Client: The target is a putative pre-16S rRNA nuclease from Gammaproteobacteria: MIVIGLDFGLKHLGVSVGDTHSCVANPVGSIYSKSNNFFVKLDAIIRQWCPALIVIGMPLNADGTKQPLSGLVTQFGNQCKERYNLNIEYVDERWTTVEAKAQLFAEGGVKKLDKSLIDAASAQIILQQWFDINSRKS

My starting nanobody, numbered sequentially along its chain, is: QVQLVESGGGLVRPGGSLRLSCAASGSVSNIIVMGWYRQAPGKQRELVARILTLDSTNYADSVKGRFTISRDNAKNAVYLQMNSLKPEDTAVYYCNARILRRRAIDYWGQGTQVTVSS

Predicted structure:
């Protein structure tokens, strides 16, 4: 089945895609919106891939407590569930931001990366972590 | 199911320019990323440039500022504008597309030769 991974932010939504057969996450890009309305472009992505599941990164403090952004992520996930009639799962983000930057630098060199590549790589790491967790359940 | 056809390679002097084109045909609705790789004799194939579904771009450090990747979604085509060419850019250039239906599969073109020599 196809799975979409999302890295939610106030002005940027990182997007990744993968399948449960290969269990490999791929970066798709970043959706920018000044108004925090990502649904125009996200609708097109959902229509293109027809995913069975959306996975969203959950930002947490190092001790596992919620951040202010955590509530906005949950609200966004509920909007996606209602809009697309898809199950929504969350992945703990506490380790993903540092690792996404390291992977980008290893593949694209050491030079400054634009925000959209960072967002796409963060969403890729979120989805890959979901695949890694779920491949161990067999 | 998907065919990639490259064009635009050739022989050029140092400092010159070339524009590579790659057209994807077949079942092309599910392209995740398109890009260009190159392989010089005796070297491994390396990423040159790629463009993601939402038009984010990634370049090898050796080509930043000289090469520009672009895409025409209506034609399912990707382009590589290569400026200020150097002898070290001499290689076979391959178009790549990664497509996801049930699983992600890479498709490759046959390659086009770029030679930068005086």
């Amino acid at each position: 089945m196809i799975v979409i991974g999302l890295d939610f932010g106030l002005k940027h939504l990182g997007v990744s895609v993968g399948d449960t057969h290969s269990c490999v996450a791929n970066p798709v890009g970043s959706i920018y919106s000044k108004s925090n309305n990502f649904f125009v472009k996200l609708d097109a992505i959902i229509r293109q891939w027809c995913p069975a599941l959306i996975v969203i990164g959950m930002p947490l403090n190092a001790d596992g407590t919620k951040q202010p952004l955590s509530g906005l992520v949950t609200q966004f996930g509920n909007q996606c569930k209602e809009r697309y009639n898809l199950n929504i799962e969350y992945v703990d983000e506490r380790w993903t931001t540092v690792e996404a930057k390291a992977q980008l630098f290893a593949e694209g060199g050491v030079k400054k990366l634009d925000k959209s590549l960072i967002d796409a790589a963060s969403a890729q790491i979120i989805l890959q972590q979901w695949f890694d967790i779920n491949s161990r359940k067999s | 199911q998907v065919q990639l056809v490259e064009s635009g390679g050739g022989l050029v002097r140092p400092g010159g320019s070339l524009r590579l084109s790659c057209a994807a045909s077949g079942s092309v609705s599910n392209i995740i990323v398109m890009g260009w790789y190159r392989q010089a004799p005796g070297k491994q194939r390396e990423l040159v440039a790629r463009i993601l579904t939402l038009d984010s771009t990634n370049y090898a450090d050796s080509v930043k500022g000289r090469f520009t990747i672009s895409r025409d979604n209506a034609k399912n085509a990707v382009y590589l504008q290569m400026n200020s060419l150097k002898p070290e850019d001499t290689a076979v250039y391959y178009c790549n597309a990664r497509i996801l239906r049930r699983r992600a599969i890479d498709y490759w073109g046959q390659g086009t030769q770029v030679t930068v020599s005086s």

How does it sit?

Consultant: Every structure and outcome here is computed rather than measured, and could be mistaken. Binder Leu52, Thr53 and Leu54 in CDR2 lie along the target strand around Val28, the latter two pairing with its backbone. CDR1 and CDR3 meet target Trp49, while binder Ser56 and Asn58 reach the helix carrying target Ser116 and Leu117.

Client: CDR1's Val33 makes no steady contact. With tyrosine in its place, is the mutant a stronger binder?

Consultant: Yes, predicted to be far stronger, and it becomes the parent. The ring packs against target Pro27, probably filling space that valine cannot reach.

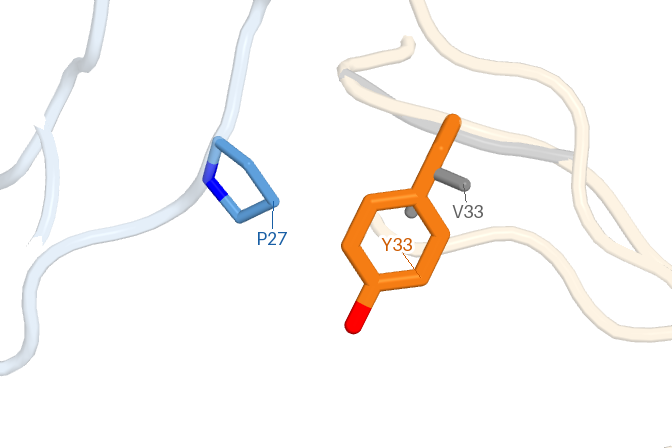
Tyrosine in place of Val33 near target Pro27, with the old side chain gray, the new one orange and target residues blue. Each close-up shows one of several predicted models, with close polar atoms joined by dashes; only those that persist from model to model count as bonds in the text.

Client: Evaluate serine in place of Thr53, which rests on target Val28, with glutamate in place of CDR3's Arg103, which grazes target Asp19 and Ser22.

Consultant: Equivalent, by prediction. Serine keeps the backbone bond but loses the packing, and glutamate only brushes Ser22. Gains and losses elsewhere may cancel. The parent stays.

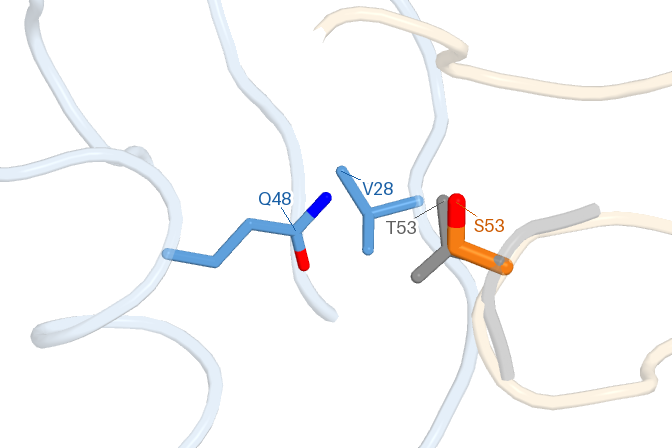
Serine in place of Thr53, with target Val28 and Gln48.

Client: Take lysine in place of both Ser56, hydrogen-bonded to target Ser116, and the loosely touching Arg103. Up, down or flat?

Consultant: Sharply down in the prediction, with no reliable binding arrangement. Lysine may be too long for serine's spot, but the mutations cannot be separated.

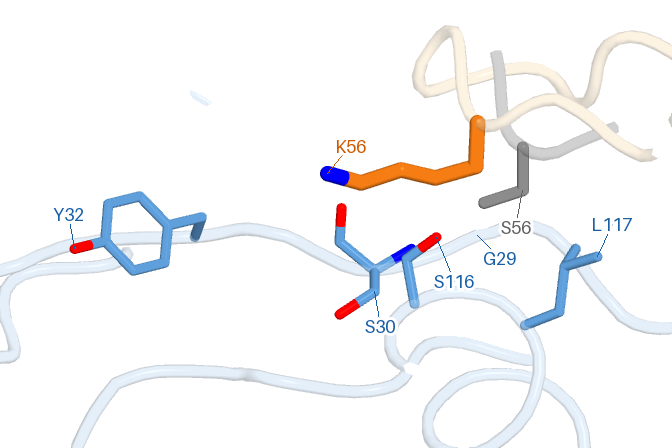
Lysine in place of Ser56, with target Ser30, Ser116 and Leu117.

Client: In CDR1, Ile31 skims target Gln48 and Trp49, while Ile32 packs against target Val17, Asn26 and Trp49. Is binding stronger with methionine in place of Ile31 and alanine in place of Ile32?

Consultant: No, predicted to be much weaker. Methionine still only skims, and alanine retains just Asn26. Lost hydrophobic packing at 32 is the likelier cause.

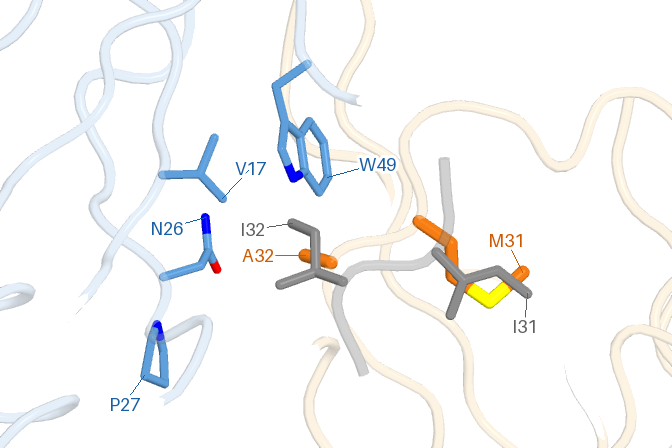
Alanine in place of Ile32 and methionine in place of Ile31, with target Val17, Asn26 and Trp49.

Client: How would you rate methionine in place of CDR3's Arg98, hydrogen-bonded to target Asn26, plus leucine in place of the peripheral Arg103?

Consultant: A far worse binder as modelled, without a dependable pose. Methionine cannot reproduce arginine's hydrogen bonding, which may matter, though leucine could share the blame.

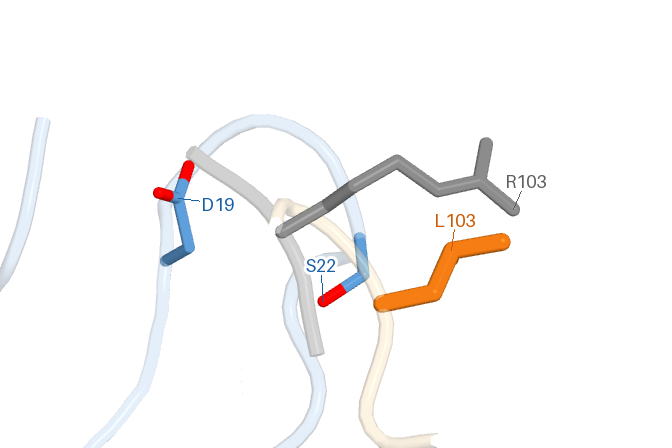
Leucine in place of Arg103, with target Asp19 and Ser22.

Client: Asn30 touches target Trp49, and Asn58 touches target Phe105 and Leu117. Which way does binding go with valine in place of Asn30 and phenylalanine in place of Asn58?

Consultant: Flat, computationally. Valine adds target Gln48, and phenylalanine spreads across target Gly108, Val110, Leu113 and Leu117. The extra hydrophobic contact brings no evident gain, so the parent stands.

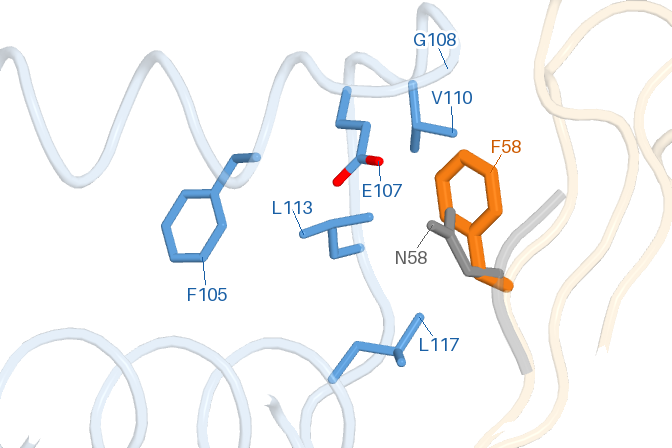
Phenylalanine in place of Asn58, with target Val110, Leu113 and Leu117.

Client: Does glycine alone in place of Arg103, with its faint contacts to target Asp19 and Ser22, strengthen binding?

Consultant: No, predicted binding is equivalent. Glycine's backbone hydrogen-bonds to Asp19, and the arginine side chain seems dispensable. That points toward positions 56 and 98 in the earlier paired losses, without proving it.

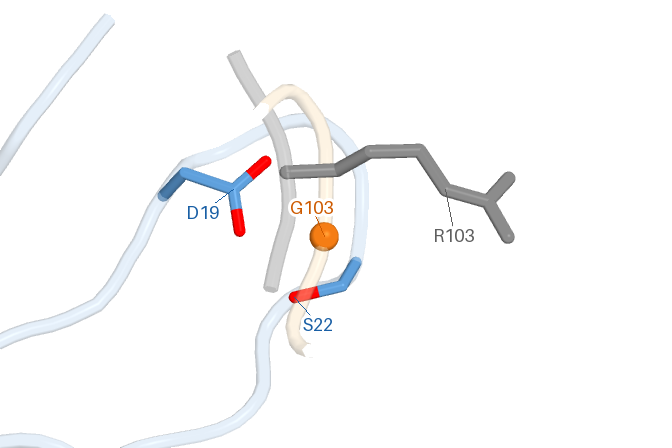
Glycine in place of Arg103, with target Asp19 and Ser22.

Client: CDR2's Arg50 forms a salt bridge with target Glu107, and Asn58 meets target Phe105 and Leu117. Assess tyrosine in place of Arg50 with arginine in place of Asn58.

Consultant: A worse binder, by prediction. Tyrosine hardly reaches Leu117, and the new arginine packs there without replacing the salt bridge. Losing that charge pair plausibly contributes.

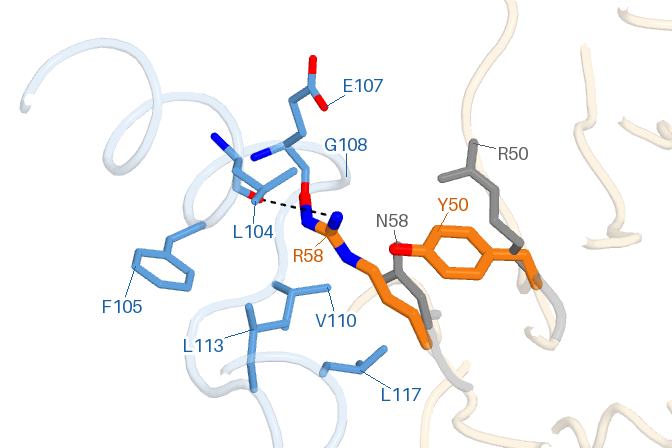
Arginine in place of Asn58 and tyrosine in place of Arg50, with target Phe105, Glu107 and Leu117.

Client: Consider phenylalanine in place of Tyr33, which lies on target Pro27, and tryptophan in place of Thr53, on target Val28. Up, down or flat?

Consultant: Up in the prediction, making this the parent. Tryptophan keeps the Val28 contacts and extends to target Ala44, Ile45, Gln48 and Trp49, while binder Asn30 gains a hydrogen bond to Gln48. Phenylalanine only brushes target Asn26 and Pro27, so the broad indole covering a largely hydrophobic helix face is the likelier contributor.

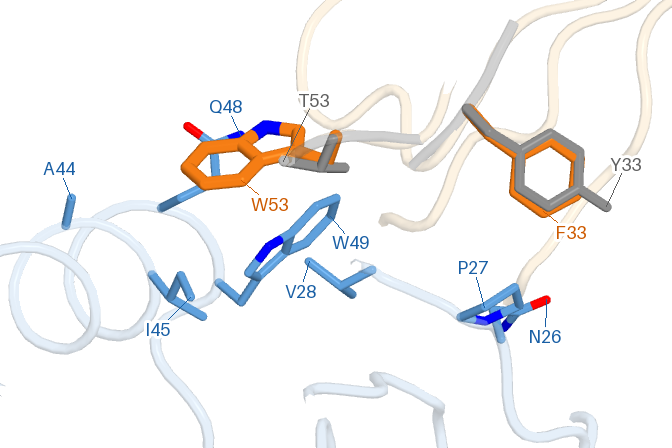
Tryptophan in place of Thr53 and phenylalanine in place of Tyr33, with target Pro27, Val28, Ile45 and Trp49.

Client: Ile31 grazes target Trp49, and CDR3's Ala104 bonds through its backbone to target Asp19. Is the mutant stronger with phenylalanine in place of Ile31 and serine in place of Ala104?

Consultant: No, computed to be equivalent, so neither is kept. Phenylalanine finds no steady partner. Serine adds hydrogen bonds to target Asp19, Ser22 and Asn26, perhaps merely replacing bonds to water.

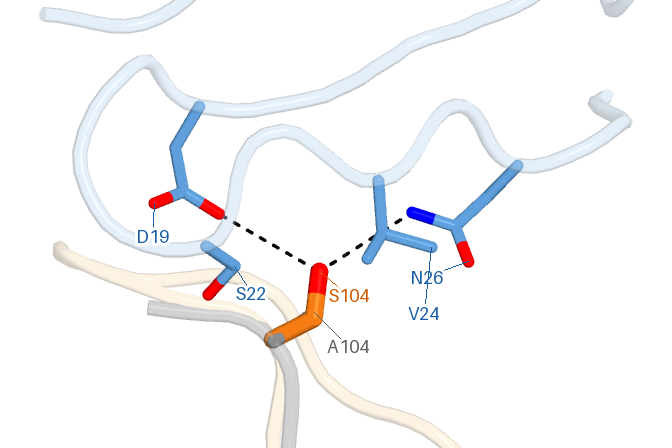
Serine in place of Ala104, with target Asp19, Ser22 and Asn26.

Client: Evaluate threonine in place of Ser56, bonded to target Ser116, with aspartate in place of Asn58, resting on target Leu117.

Consultant: A better binder as predicted, and the new parent. Threonine preserves the hydrogen bond and packs against Ser116 and Leu117, presumably helped by its extra methyl. Aspartate still touches Leu117, and its share is unclear.

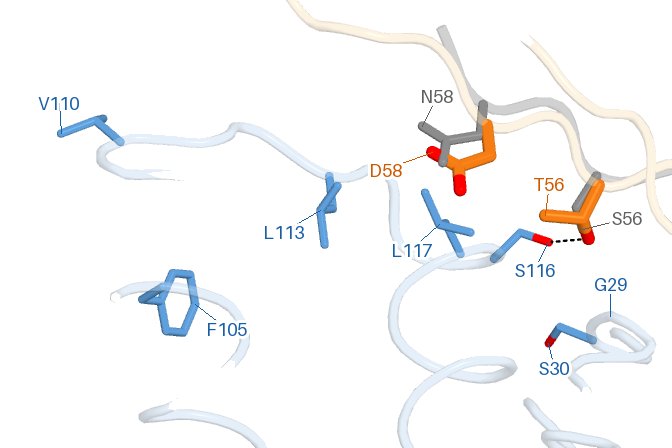
Threonine in place of Ser56 and aspartate in place of Asn58, with target Ser116 and Leu117.

Client: Leu52 packs against target Pro27 and Val28, and Arg103 now lies against target His21. Where does binding move with arginine in place of Leu52 and tyrosine in place of Arg103?

Consultant: Far down, in the model. Arginine keeps those neighbors and bonds to Pro27's backbone, tyrosine shifts to target Ser22, and binder Ala104 loses its bond to target Asp19. Placing a charge in leucine's nonpolar setting may be costly, though tyrosine could also contribute.

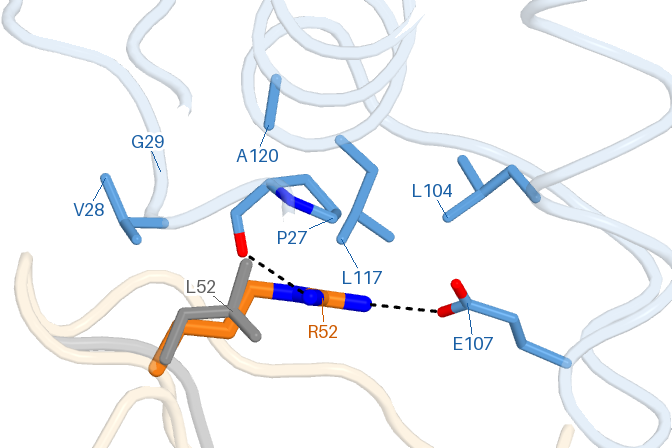
Arginine in place of Leu52, with target Pro27, Val28 and Leu117.

Client: Trp53 spans target Val28 and the Trp49 helix, and Asp58 touches target Leu117. Is binding stronger with threonine back in place of Trp53 and asparagine in place of Asp58?

Consultant: No, predicted to be weaker. Asparagine still meets Leu117, but threonine loses the helix contacts, and binder Asn30's bond to target Gln48 disappears. That supports tryptophan's value without isolating it.

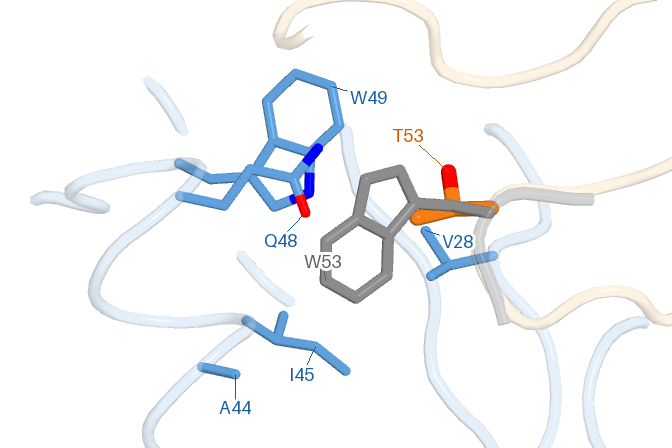
Threonine in place of Trp53, with target Val28, Ile45, Gln48 and Trp49.

Client: What is your verdict on just isoleucine in place of Leu52, against target Pro27 and Val28?

Consultant: A much worse binder by prediction, with no trustworthy pose. Hydrophobicity alone seems insufficient: branching next to the backbone may disturb the fit beside the paired strand.

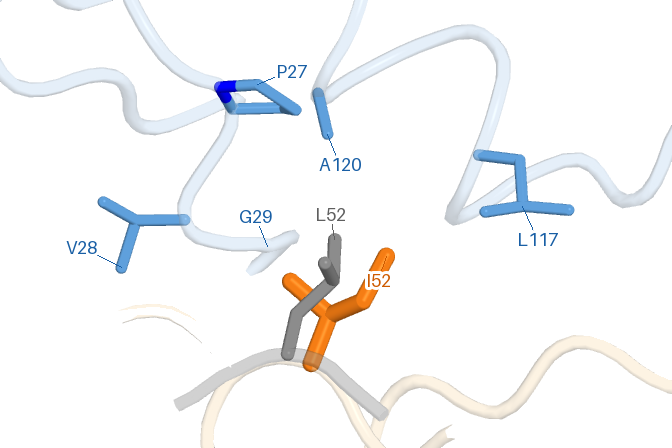
Isoleucine in place of Leu52, with target Pro27 and Val28.

Client: CDR2's Tyr59 has no steady contact, and CDR3's Arg102 skims target Asp19 and His21. With leucine in place of Tyr59 and lysine in place of Arg102, is it up, down or flat?

Consultant: Flat, as modelled. Leucine has no lasting partner either, and lysine just grazes Asp19. Both positions seem marginal, and the parent stays.

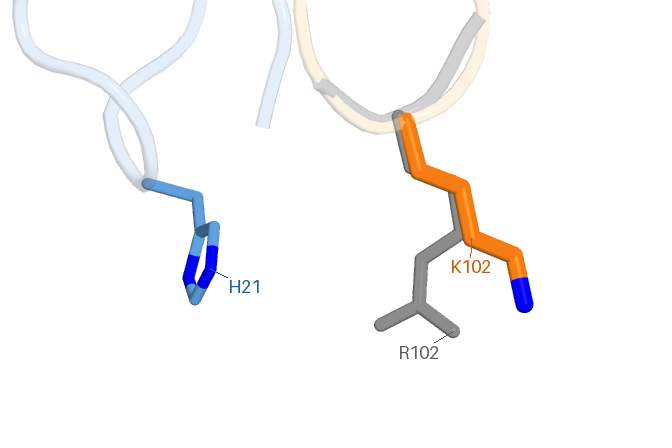
Lysine in place of Arg102, with target His21.

Client: Which design comes out best overall?

Consultant: The parent carrying Phe33, Trp53, Thr56 and Asp58, predicted to bind far better than the start, with a confidently modelled interface: QVQLVESGGGLVRPGGSLRLSCAASGSVSNIIFMGWYRQAPGKQRELVARILWLDTTDYADSVKGRFTISRDNAKNAVYLQMNSLKPEDTAVYYCNARILRRRAIDYWGQGTQVTVSS

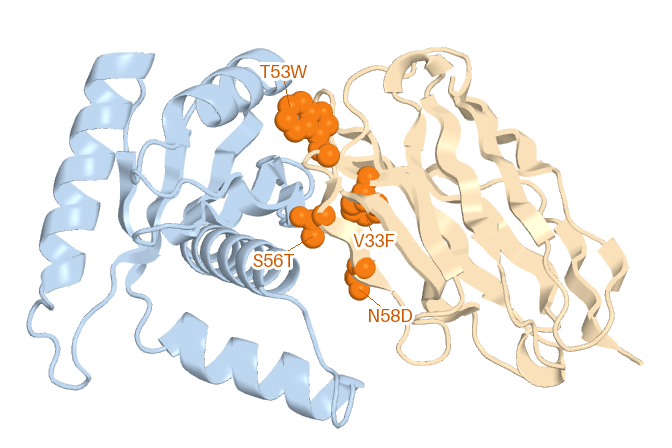
The final complex, with the target pale blue, the binder pale orange and side chains that differ from the start as orange spheres.

Client: What does this target want from a binder?

Consultant: The predictions favor backbone pairing with target Val28 through binder positions 53 and 54, surrounded by well-fitted hydrophobic side chains: leucine at 52, tryptophan at 53 reaching the helix, and an aromatic ring at 33 near target Pro27. Binder Leu54 and Leu100, never varied, add packing, and Ile32 appears to need its bulk against target Val17 and Trp49.

They also favor threonine at 56 for target Ser116, alongside aspartate at 58, and retaining Arg98 for target Asn26. Arg50 seems worth keeping too, although its salt bridge is not among the final contacts.

They argue against isoleucine at 52 and, less certainly because those mutations came in pairs, arginine at 52, lysine at 56 or alanine at 32. Mutations at binder positions 30, 31, 59 and 102 to 104 show no predicted gain, even where they add contacts.